# Reading the interface between a minibinder and a DinB family protein

Target, a DinB family protein from a Chloroflexota bacterium: MSERKEALRSHMELQHAASWAVLEGLKESDMSVEVYSAVEGTWTVKDLIGHLADGERGNLGQAQRLVAGEQTVPPDFDLDRWNRGAVRKAANRSSAELLTTIADSYSRALSFLESLDDMDLDKVGLHSSGAMMTTEDFLSRMVDHRLQHVTDIQAALG

Starting binder, 93 residues: LEKFIEDLKELGVPDMQYHETPFGNELHHFEVNYGGKTFHLLVYDDGEYVDVKIVDEKGKKIKLEDVNLDDEEQRKEAAKKVKEFLKSVVENS

In silico complex, binder last:
Amino acid sequence: MSERKEALRSHMELQHAASWAVLEGLKESDMSVEVYSAVEGTWTVKDLIGHLADGERGNLGQAQRLVAGEQTVPPDFDLDRWNRGAVRKAANRSSAELLTTIADSYSRALSFLESLDDMDLDKVGLHSSGAMMTTEDFLSRMVDHRLQHVTDIQAALG
Amino acid sequence: LEKFIEDLKELGVPDMQYHETPFGNELHHFEVNYGGKTFHLLVYDDGEYVDVKIVDEKGKKIKLEDVNLDDEEQRKEAAKKVKEFLKSVVENS
Repeated sequence: MSERKEALRSHMELQHAASWAVLEGLKESDMSVEVYSAVEGTWTVKDLIGHLADGERGNLGQAQRLVAGEQTVPPDFDLDRWNRGAVRKAANRSSAELLTTIADSYSRALSFLESLDDMDLDKVGLHSSGAMMTTEDFLSRMVDHRLQHVTDIQAALG
Repeated sequence: LEKFIEDLKELGVPDMQYHETPFGNELHHFEVNYGGKTFHLLVYDDGEYVDVKIVDEKGKKIKLEDVNLDDEEQRKEAAKKVKEFLKSVVENS
């Protein structure tokens, strides 16, 4: 494993451990607590967990397609429309199922990283947010984005 | 969806190439070539709501929200609106 891959893996493990400790400790009564208020509605703890489950799976899928030389997302992808649908669908799943999805995506992301060389990490593709990102950025975002939301969850729970 | 694509072909939009997305059946992408121009047809289907978007390479677009593709009348009207947009872009270029 290259120094670069080792550094990325260590970063992912650190961010995962920090955020997972919070997620693992959540109670069912926490799930309905409001975290964000927005013009189009509020996002609860459960909404965010659903968003994370979908987004991390999606980030990994995009990274895998990028390395394979395939299209990551179509032009003019509407992330806001996508997120609205994904959160609505997550309402039909238990928090335990969503957390299992997050853990599975993380485990698969580490295995995927192990299969890559440094050239793979430098490949650039369109991310669902509209930004151009490297494979390394796609993988790092899974845990960095998660920690950002989990920090906001902690703040809302008080 | 297949019937919607068939409606477009019947309206004179036969040149559509399907591209897989990482979102499975929840997002369909067709590259549409019409009048010497390239468009992207995106169909968002979350199991409850279907949105149909068609965009040209300059970012000009229309979006049809909450379309019931299982209803023949709505499906054919959506196809007609997509065709009218394609014609408009080609005629105004």

The site centers on a target loop running from Gln71 to Asp78 and the following helix, which carries Arg81, Trp82, Arg88 and Lys89. The binder meets it with five strands and their connecting loops. All structures and binding outcomes here come from computation, not measurement.

Every edit is in the binder. Each mutant is compared with the parent, the best design so far.

## 1. What does p.His19Thr + p.Tyr49Trp do?

His19 grazes target Gln71. Tyr49 packs against target Arg88 and hydrogen-bonds through its backbone to Arg81.

Result: Predicted affinity is essentially unchanged, and the parent stays. Both new residues keep the old contacts, probably because either ring can lie against arginine and a backbone bond needs no particular side chain.

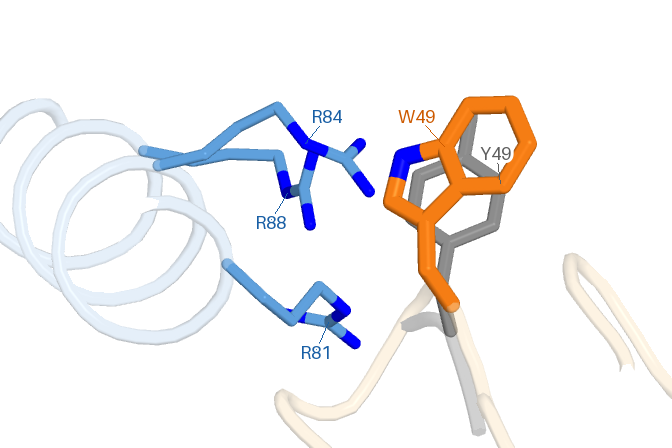
The p.Tyr49Trp edit beside target Arg81, Arg84 and Arg88, with the old side chain gray, the new one orange and target residues blue. Here and below, any dashes link polar atoms that lie close in one sampled model; some don't hold up in repeat predictions, and the text doesn't count them.

## 2. How does p.His19Asn + p.Phe23Ser + p.Leu27Gly + p.Lys61Arg fare?

His19 lies near target Gln71. Phe23 rests on target Val73, Phe77 and Trp82, Leu27 on Pro74 and Phe77, and Lys61 pairs with Asp76.

Result: The mutant is expected to reduce affinity greatly. No reliable complex emerges. Stripping two hydrophobic side chains at once may be responsible, but no edit is tested alone.

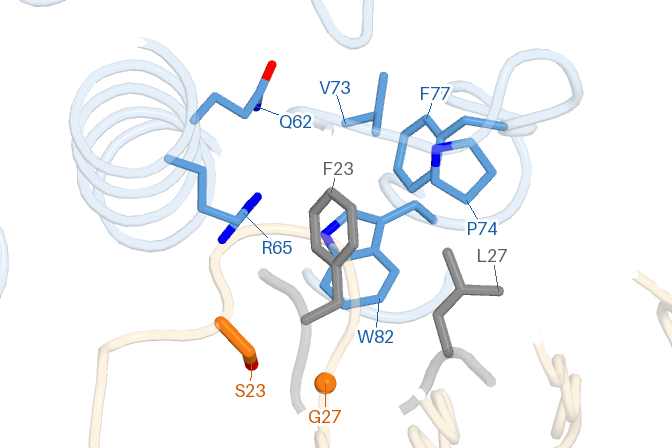
The p.Phe23Ser and p.Leu27Gly edits near target Val73, Pro74, Phe77 and Trp82.

## 3. What follows from p.Glu48Thr?

Glu48 lies against target Arg88 and forms a salt bridge with it.

Result: Affinity is expected to hold, so the parent remains. Thr48 makes no lasting contact. The bridge seems dispensable, perhaps because binder Asp46 also pairs with Arg88.

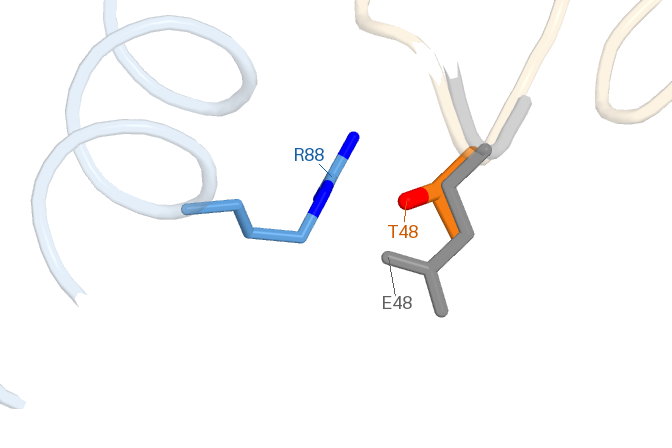
The p.Glu48Thr edit beside target Arg88.

## 4. What happens with p.Glu26Val + p.Leu42Lys?

Glu26 touches target Trp82 and pairs with Lys89. Leu42 sits against target Pro74.

Result: A large drop in affinity is expected. The binding mode becomes uncertain. Losing a salt bridge could hurt, as could placing a charge against proline's nonpolar ring.

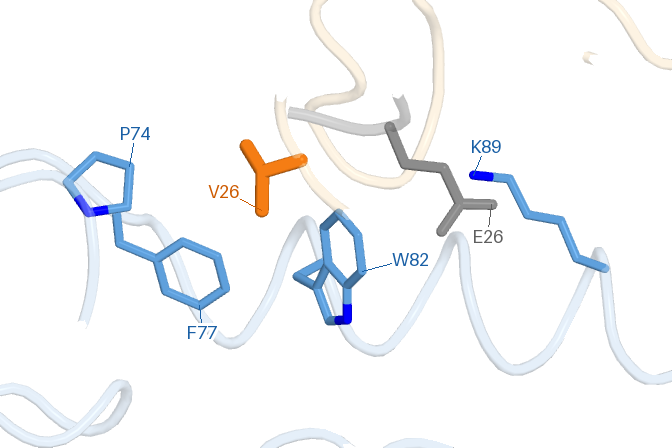
The p.Glu26Val edit with target Pro74, Phe77, Trp82 and Lys89.

## 5. What is the effect of p.Glu20Lys?

The backbone of Glu20 hydrogen-bonds to target Arg65.

Result: The charge reversal is expected to leave affinity much as it is, and is not kept. Lys20 only brushes target Arg65 and Gln71, suggesting that position 20 contributes little in this parent.

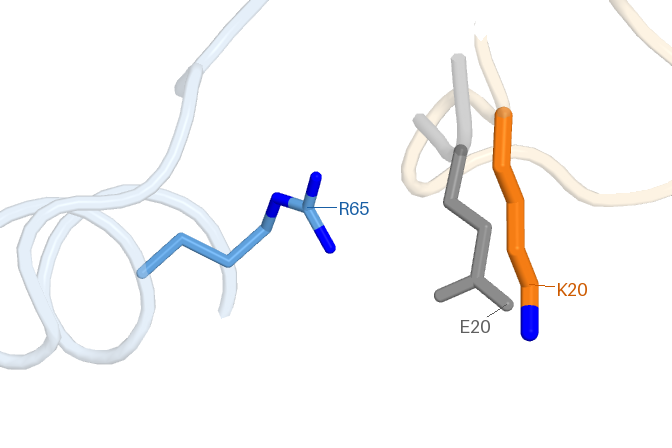
The p.Glu20Lys edit beside target Arg65.

## 6. How does p.Thr21Asn + p.Glu48Lys + p.Lys53Leu + p.Lys63Leu compare?

Thr21 touches target Pro74. Glu48, Lys53 and Lys63 form salt bridges with target Arg88, Asp76 and Asp78, respectively.

Result: These edits are expected to reduce affinity. The model cannot place the binder with confidence. Removing three charge pairs and putting lysine near an arginine may add up, even though the Glu48 bridge alone is expendable.

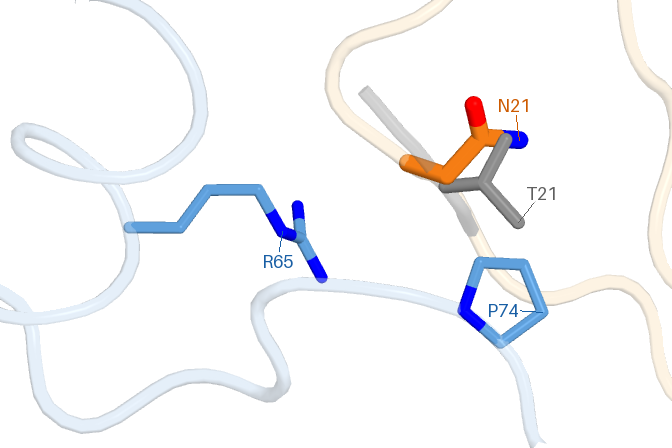
The p.Thr21Asn edit near target Arg65 and Pro74.

## 7. What does p.Glu26Lys + p.Lys61Met do?

Glu26 contacts target Trp82 and Lys89, while Lys61 pairs with target Asp76.

Result: Expected affinity falls sharply. No dependable pose is found, though Lys26 would plausibly repel target Lys89. Both mutants that replace Glu26 fare badly, but each carries a second edit that could be the cause.

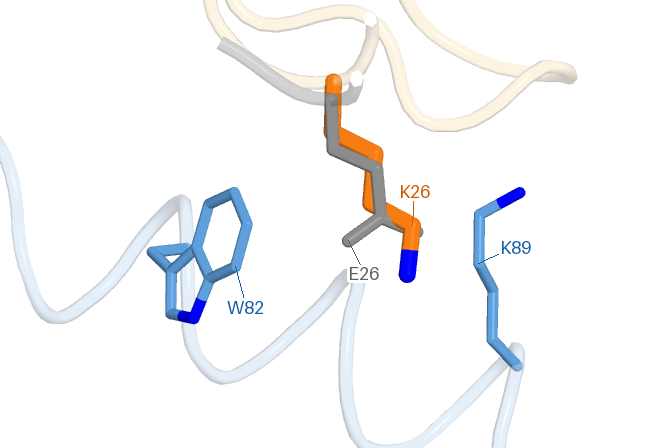
The p.Glu26Lys edit beside target Trp82 and Lys89.

## 8. What comes of p.Asp46Tyr?

Asp46 bridges target Arg81 and Arg88 and sits against Gly85.

Result: No real change in affinity is expected, and the parent stands. Tyr46 packs against target Arg81 and Gly85. Elsewhere, binder Glu26 gains a bridge to target Arg57, while binder His29 and Tyr44 lose contacts. Ring packing and these shifts may offset the lost charge pairs.

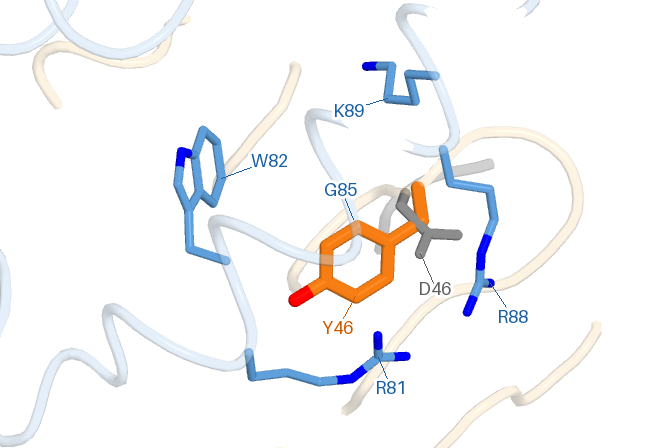
The p.Asp46Tyr edit among target Arg81, Gly85 and Arg88.

## 9. What happens with p.Pro22Asp?

Pro22, on the first strand, rests against target Arg65 and Thr72.

Result: This edit is expected to enhance affinity, and the mutant becomes the parent. Asp22 forms a salt bridge with target Arg65, packs against it and Gly61, and makes a backbone hydrogen bond to Arg57. An acid likely suits these arginines better than uncharged proline does.

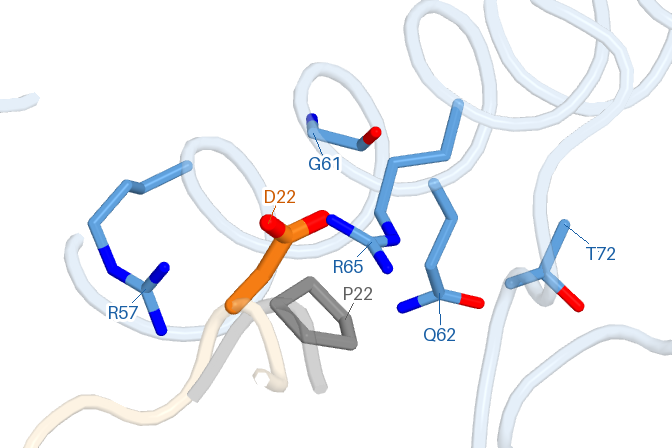
The p.Pro22Asp edit with target Arg57, Gly61, Arg65 and Thr72.

## 10. How does p.Phe23Leu + p.His29Tyr + p.Tyr44Asn + p.Lys53Ile fare?

Phe23 contacts target Val73, Phe77 and Trp82, and His29 contacts Gln71 and Pro74. Tyr44 packs against target Asp78 and Arg81, bonding to the Asp78 backbone. Lys53 pairs with target Asp76.

Result: Much weaker binding is expected. No trustworthy complex is modelled. Asparagine may be too short to replace Tyr44, but the four edits cannot be separated.

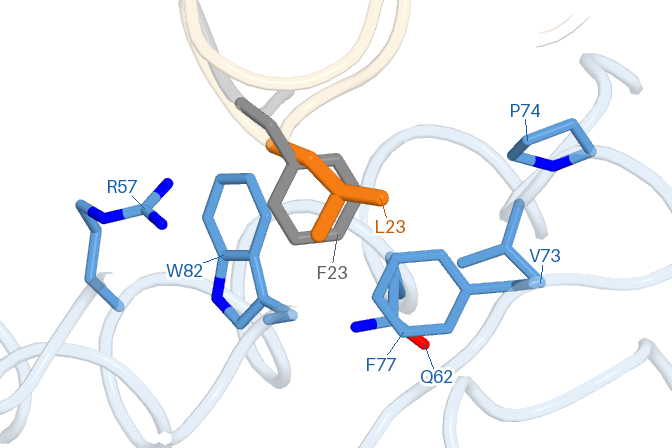
The p.Phe23Leu edit near target Val73, Phe77 and Trp82.

## 11. What follows from p.Val50Ala + p.Lys61His?

Val50 skims target Arg81. Lys61 lies against target Asp76 in a salt bridge.

Result: The pair is expected to reduce affinity. Neither new residue holds a contact, and binder Glu20 and Tyr49 lose their backbone bonds to the target. Shorter, mostly neutral histidine may be a poor partner for Asp76, or alanine may loosen the strand.

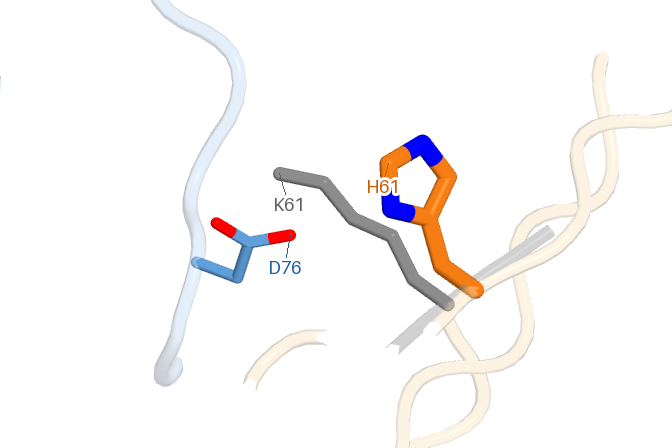
The p.Lys61His edit beside target Asp76.

## 12. What does p.Gln17Glu + p.Asp22Pro + p.His29Asp + p.Lys53Leu do?

Gln17 has no stable contact. Asp22 engages target Arg57, Gly61 and Arg65, His29 meets Gln71 and Pro74, and Lys53 binds Asp76.

Result: Predicted affinity declines. Glu17 remains out of contact, Pro22 returns to target Arg65 and Thr72, Asp29 keeps only Pro74, and Leu53 scarcely reaches Asp76. Undoing the gain of mutant 9 probably contributes.

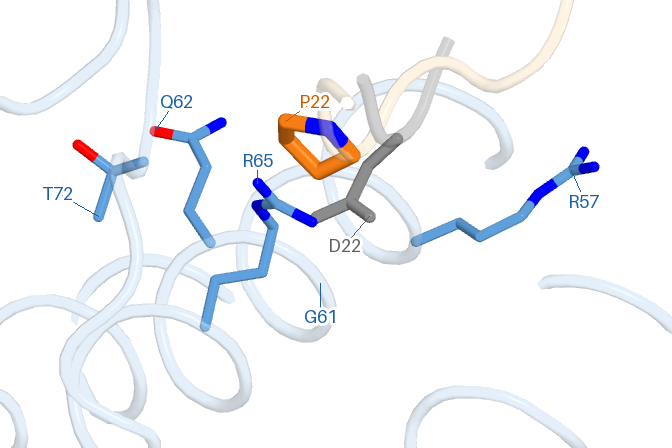
The p.Asp22Pro edit with target Arg57, Gly61, Arg65 and Thr72.

## 13. How does p.Phe23Asp + p.His40Asn + p.Lys53Gln + p.Leu86Val compare?

Phe23 packs against target Val73, Phe77 and Trp82, and His40 against Pro75. Lys53 pairs with target Asp76. Leu86, in a binder helix, makes no steady contact.

Result: The mutant is expected to enhance affinity greatly, and all four edits pass into the new parent. Their own contacts explain little: Asp23 grazes target Lys89 and Arg93, Asn40 and Gln53 skim the target loop, and Val86 stays clear.

The first strand, however, changes partners. Binder Tyr18 now hydrogen-bonds to target Arg65 and packs against Pro74, and binder Glu20 pairs with Arg57, while the backbone bonds of Glu20 and Asp22 disappear. Replacing bulky Phe23 may permit this arrangement, but no single edit can be credited.

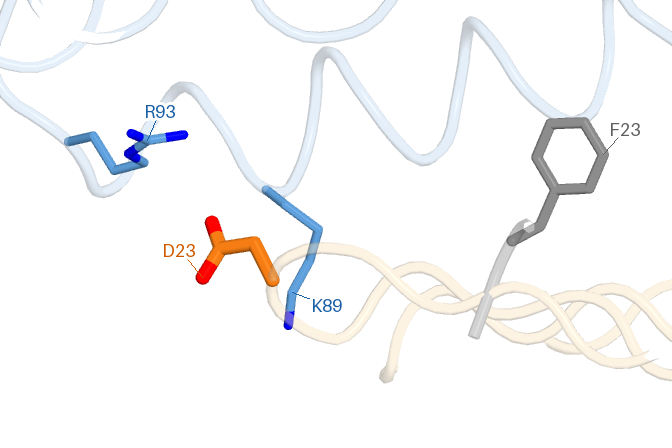
The p.Phe23Asp edit near target Lys89 and Arg93, with the old binder superimposed on the new pose.

## 14. What is the effect of p.Gln17Glu?

Gln17 now just reaches target Gln71.

Result: A steep loss of affinity is expected. Glu17 holds no contact, binder Tyr18 loses target Arg65 and Pro74, and binder Glu20 loses Arg57. New contacts from binder Asp22 and Asp23 apparently fail to compensate. The first-strand arrangement seems important, though the contacts do not show why this charge disturbs it.

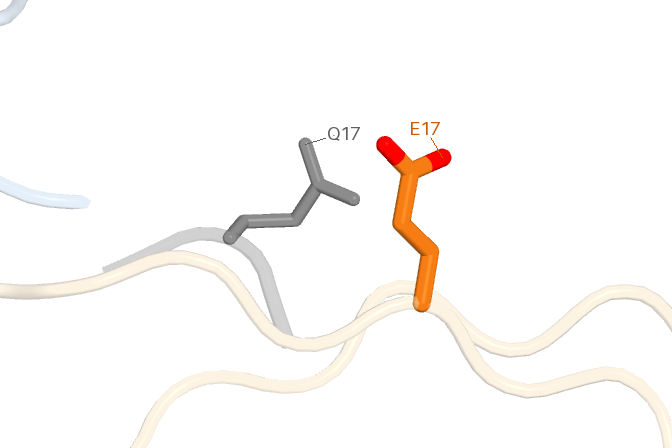
The p.Gln17Glu edit, with the old binder superimposed on the new pose and no target residue close enough to draw.

## 15. What comes of p.Asp22Val + p.Asn25Lys?

Asp22 now pairs with target Arg57, close to the like-charged Asp54. Asn25 hydrogen-bonds to the backbone of target Trp82 and packs against Trp82, Gly85 and Ala86.

Result: Together they are expected to reduce affinity. Val22 touches target Arg57 and Trp82, and Lys25 gains a bridge to Asp54. That bridge may not repay the lost Arg57 pairing and backbone bond.

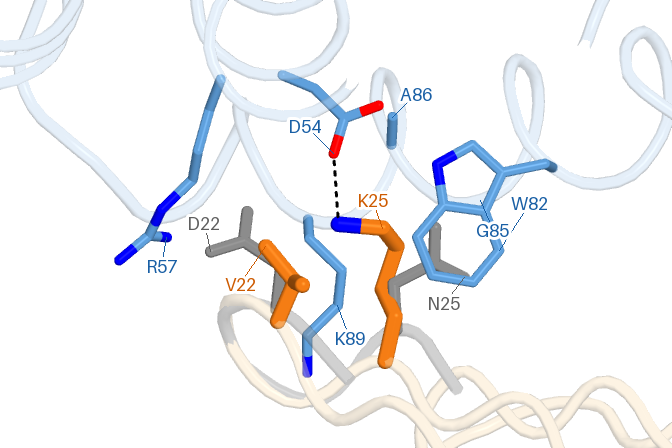
The p.Asp22Val and p.Asn25Lys edits near target Asp54, Arg57, Trp82 and Lys89.

## 16. What happens with p.Asp22Pro + p.Asp23Phe + p.His29Tyr + p.Val50Thr?

Asp22 pairs with target Arg57, and His29 rests on Pro74. Asp23 grazes target Lys89 and Arg93, and Val50 grazes Arg81.

Result: Lower affinity is expected. Pro22 meets target Arg65, Phe23 regains its hydrophobic partners, Tyr29 covers Pro74 and Pro75, and Thr50 has no firm contact. Binder Tyr18 and Glu20 lose the contacts gained in mutant 13, suggesting that these matter more than the restored packing.

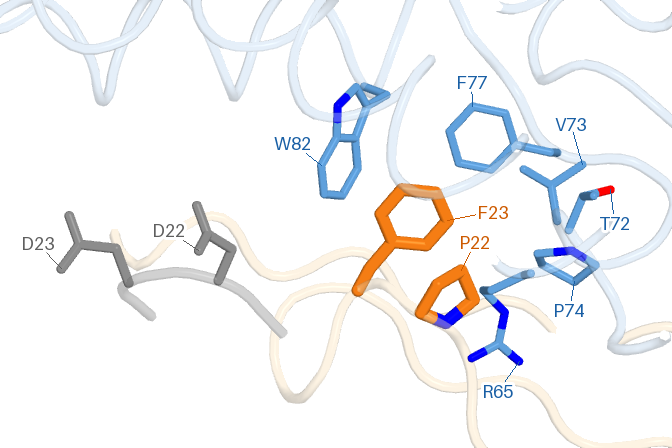
The p.Asp22Pro and p.Asp23Phe edits near target Arg65, Val73, Phe77 and Trp82, with the old binder superimposed on the new pose.

## 17. What follows from p.Asp46Ser?

Asp46 pairs with target Arg81 and Arg88 and packs against Gly85 and Arg88.

Result: Serine is expected to reduce affinity. It hydrogen-bonds to both arginines, while a backbone bond to target Arg81 shifts from binder Tyr49 to Tyr44. Serine offers neither aspartate's charge nor the broad surface of tyrosine, tolerated in an earlier parent, which may explain the difference.

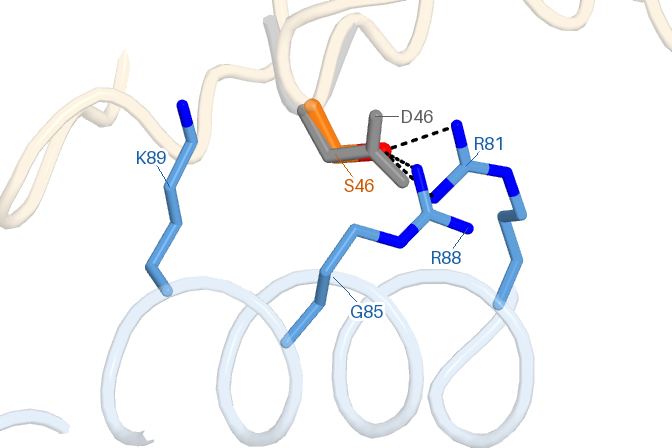
The p.Asp46Ser edit among target Arg81, Gly85 and Arg88.

## 18. What does p.His19Tyr + p.His29Tyr do?

His19 has no persistent contact, and His29 rests on target Pro74.

Result: The pair is expected to enhance affinity and is kept. Tyr19 stays out of contact, Tyr29 spans target Pro74 and Pro75, and binder Asp23 settles against Lys89. Aromatic rings pack well on proline, so Tyr29 is a plausible contributor. However, it is never tested alone and also appears in mutants 10 and 16, which lose ground.

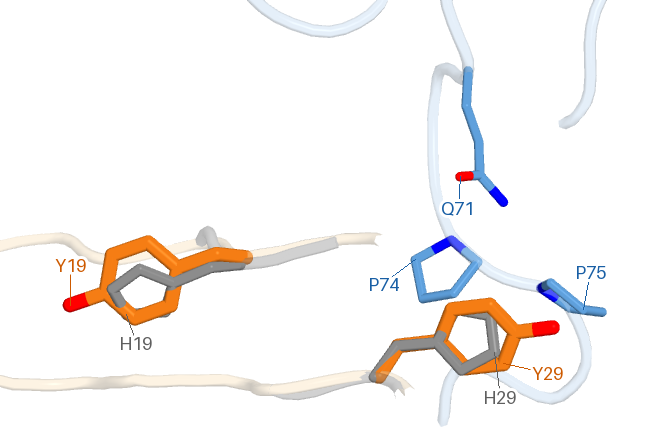
The p.His19Tyr and p.His29Tyr edits near target Gln71, Pro74 and Pro75.

## What does this target want from a binder?

The best design is mutant 18, which combines the edits of mutants 9, 13 and 18. It has a confidently modelled interface and is expected to bind far more strongly than the starting binder.

Its sequence: LEKFIEDLKELGVPDMQYYETDDGNELHYFEVNYGGKTFNLLVYDDGEYVDVQIVDEKGKKIKLEDVNLDDEEQRKEAAKKVKEFVKSVVENS

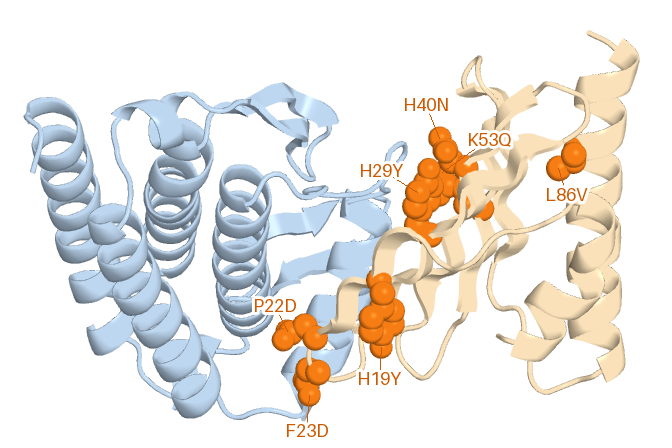
The final complex, with the target pale blue, the binder pale orange and side chains that differ from the start as orange spheres.

The predictions favor acids facing the target's basic residues: binder Glu20 at Arg57 and Arg65, Asp22 at Arg57, and Asp46 and Asp51 at the helix bearing Arg81, Arg84 and Arg88. Single edits support the acid at 22 over proline, and at 46 over serine, though tyrosine is tolerated at 46 earlier on.

Along the target loop, the favored design places aromatic or hydrophobic side chains. Binder Tyr18, Leu27 and Tyr29 gather around target Pro74, and Tyr44 lies against Asp78 and Arg81. Binder Asn25 bonds to the backbone of target Trp82, and binder Lys63 pairs with Asp78. These roles rest on modelled contacts and combined edits, so they are less certain. Binder positions 48 and 49 appear more forgiving.

The predictions argue against glutamate at binder position 17, serine at 46 and a return to Pro22, with or without Phe23. Combinations that replace binder Glu26, Leu27, Tyr44 or Lys61 also fare poorly. Above all, they favor preserving the first strand's hold on target Arg57, Arg65 and Pro74.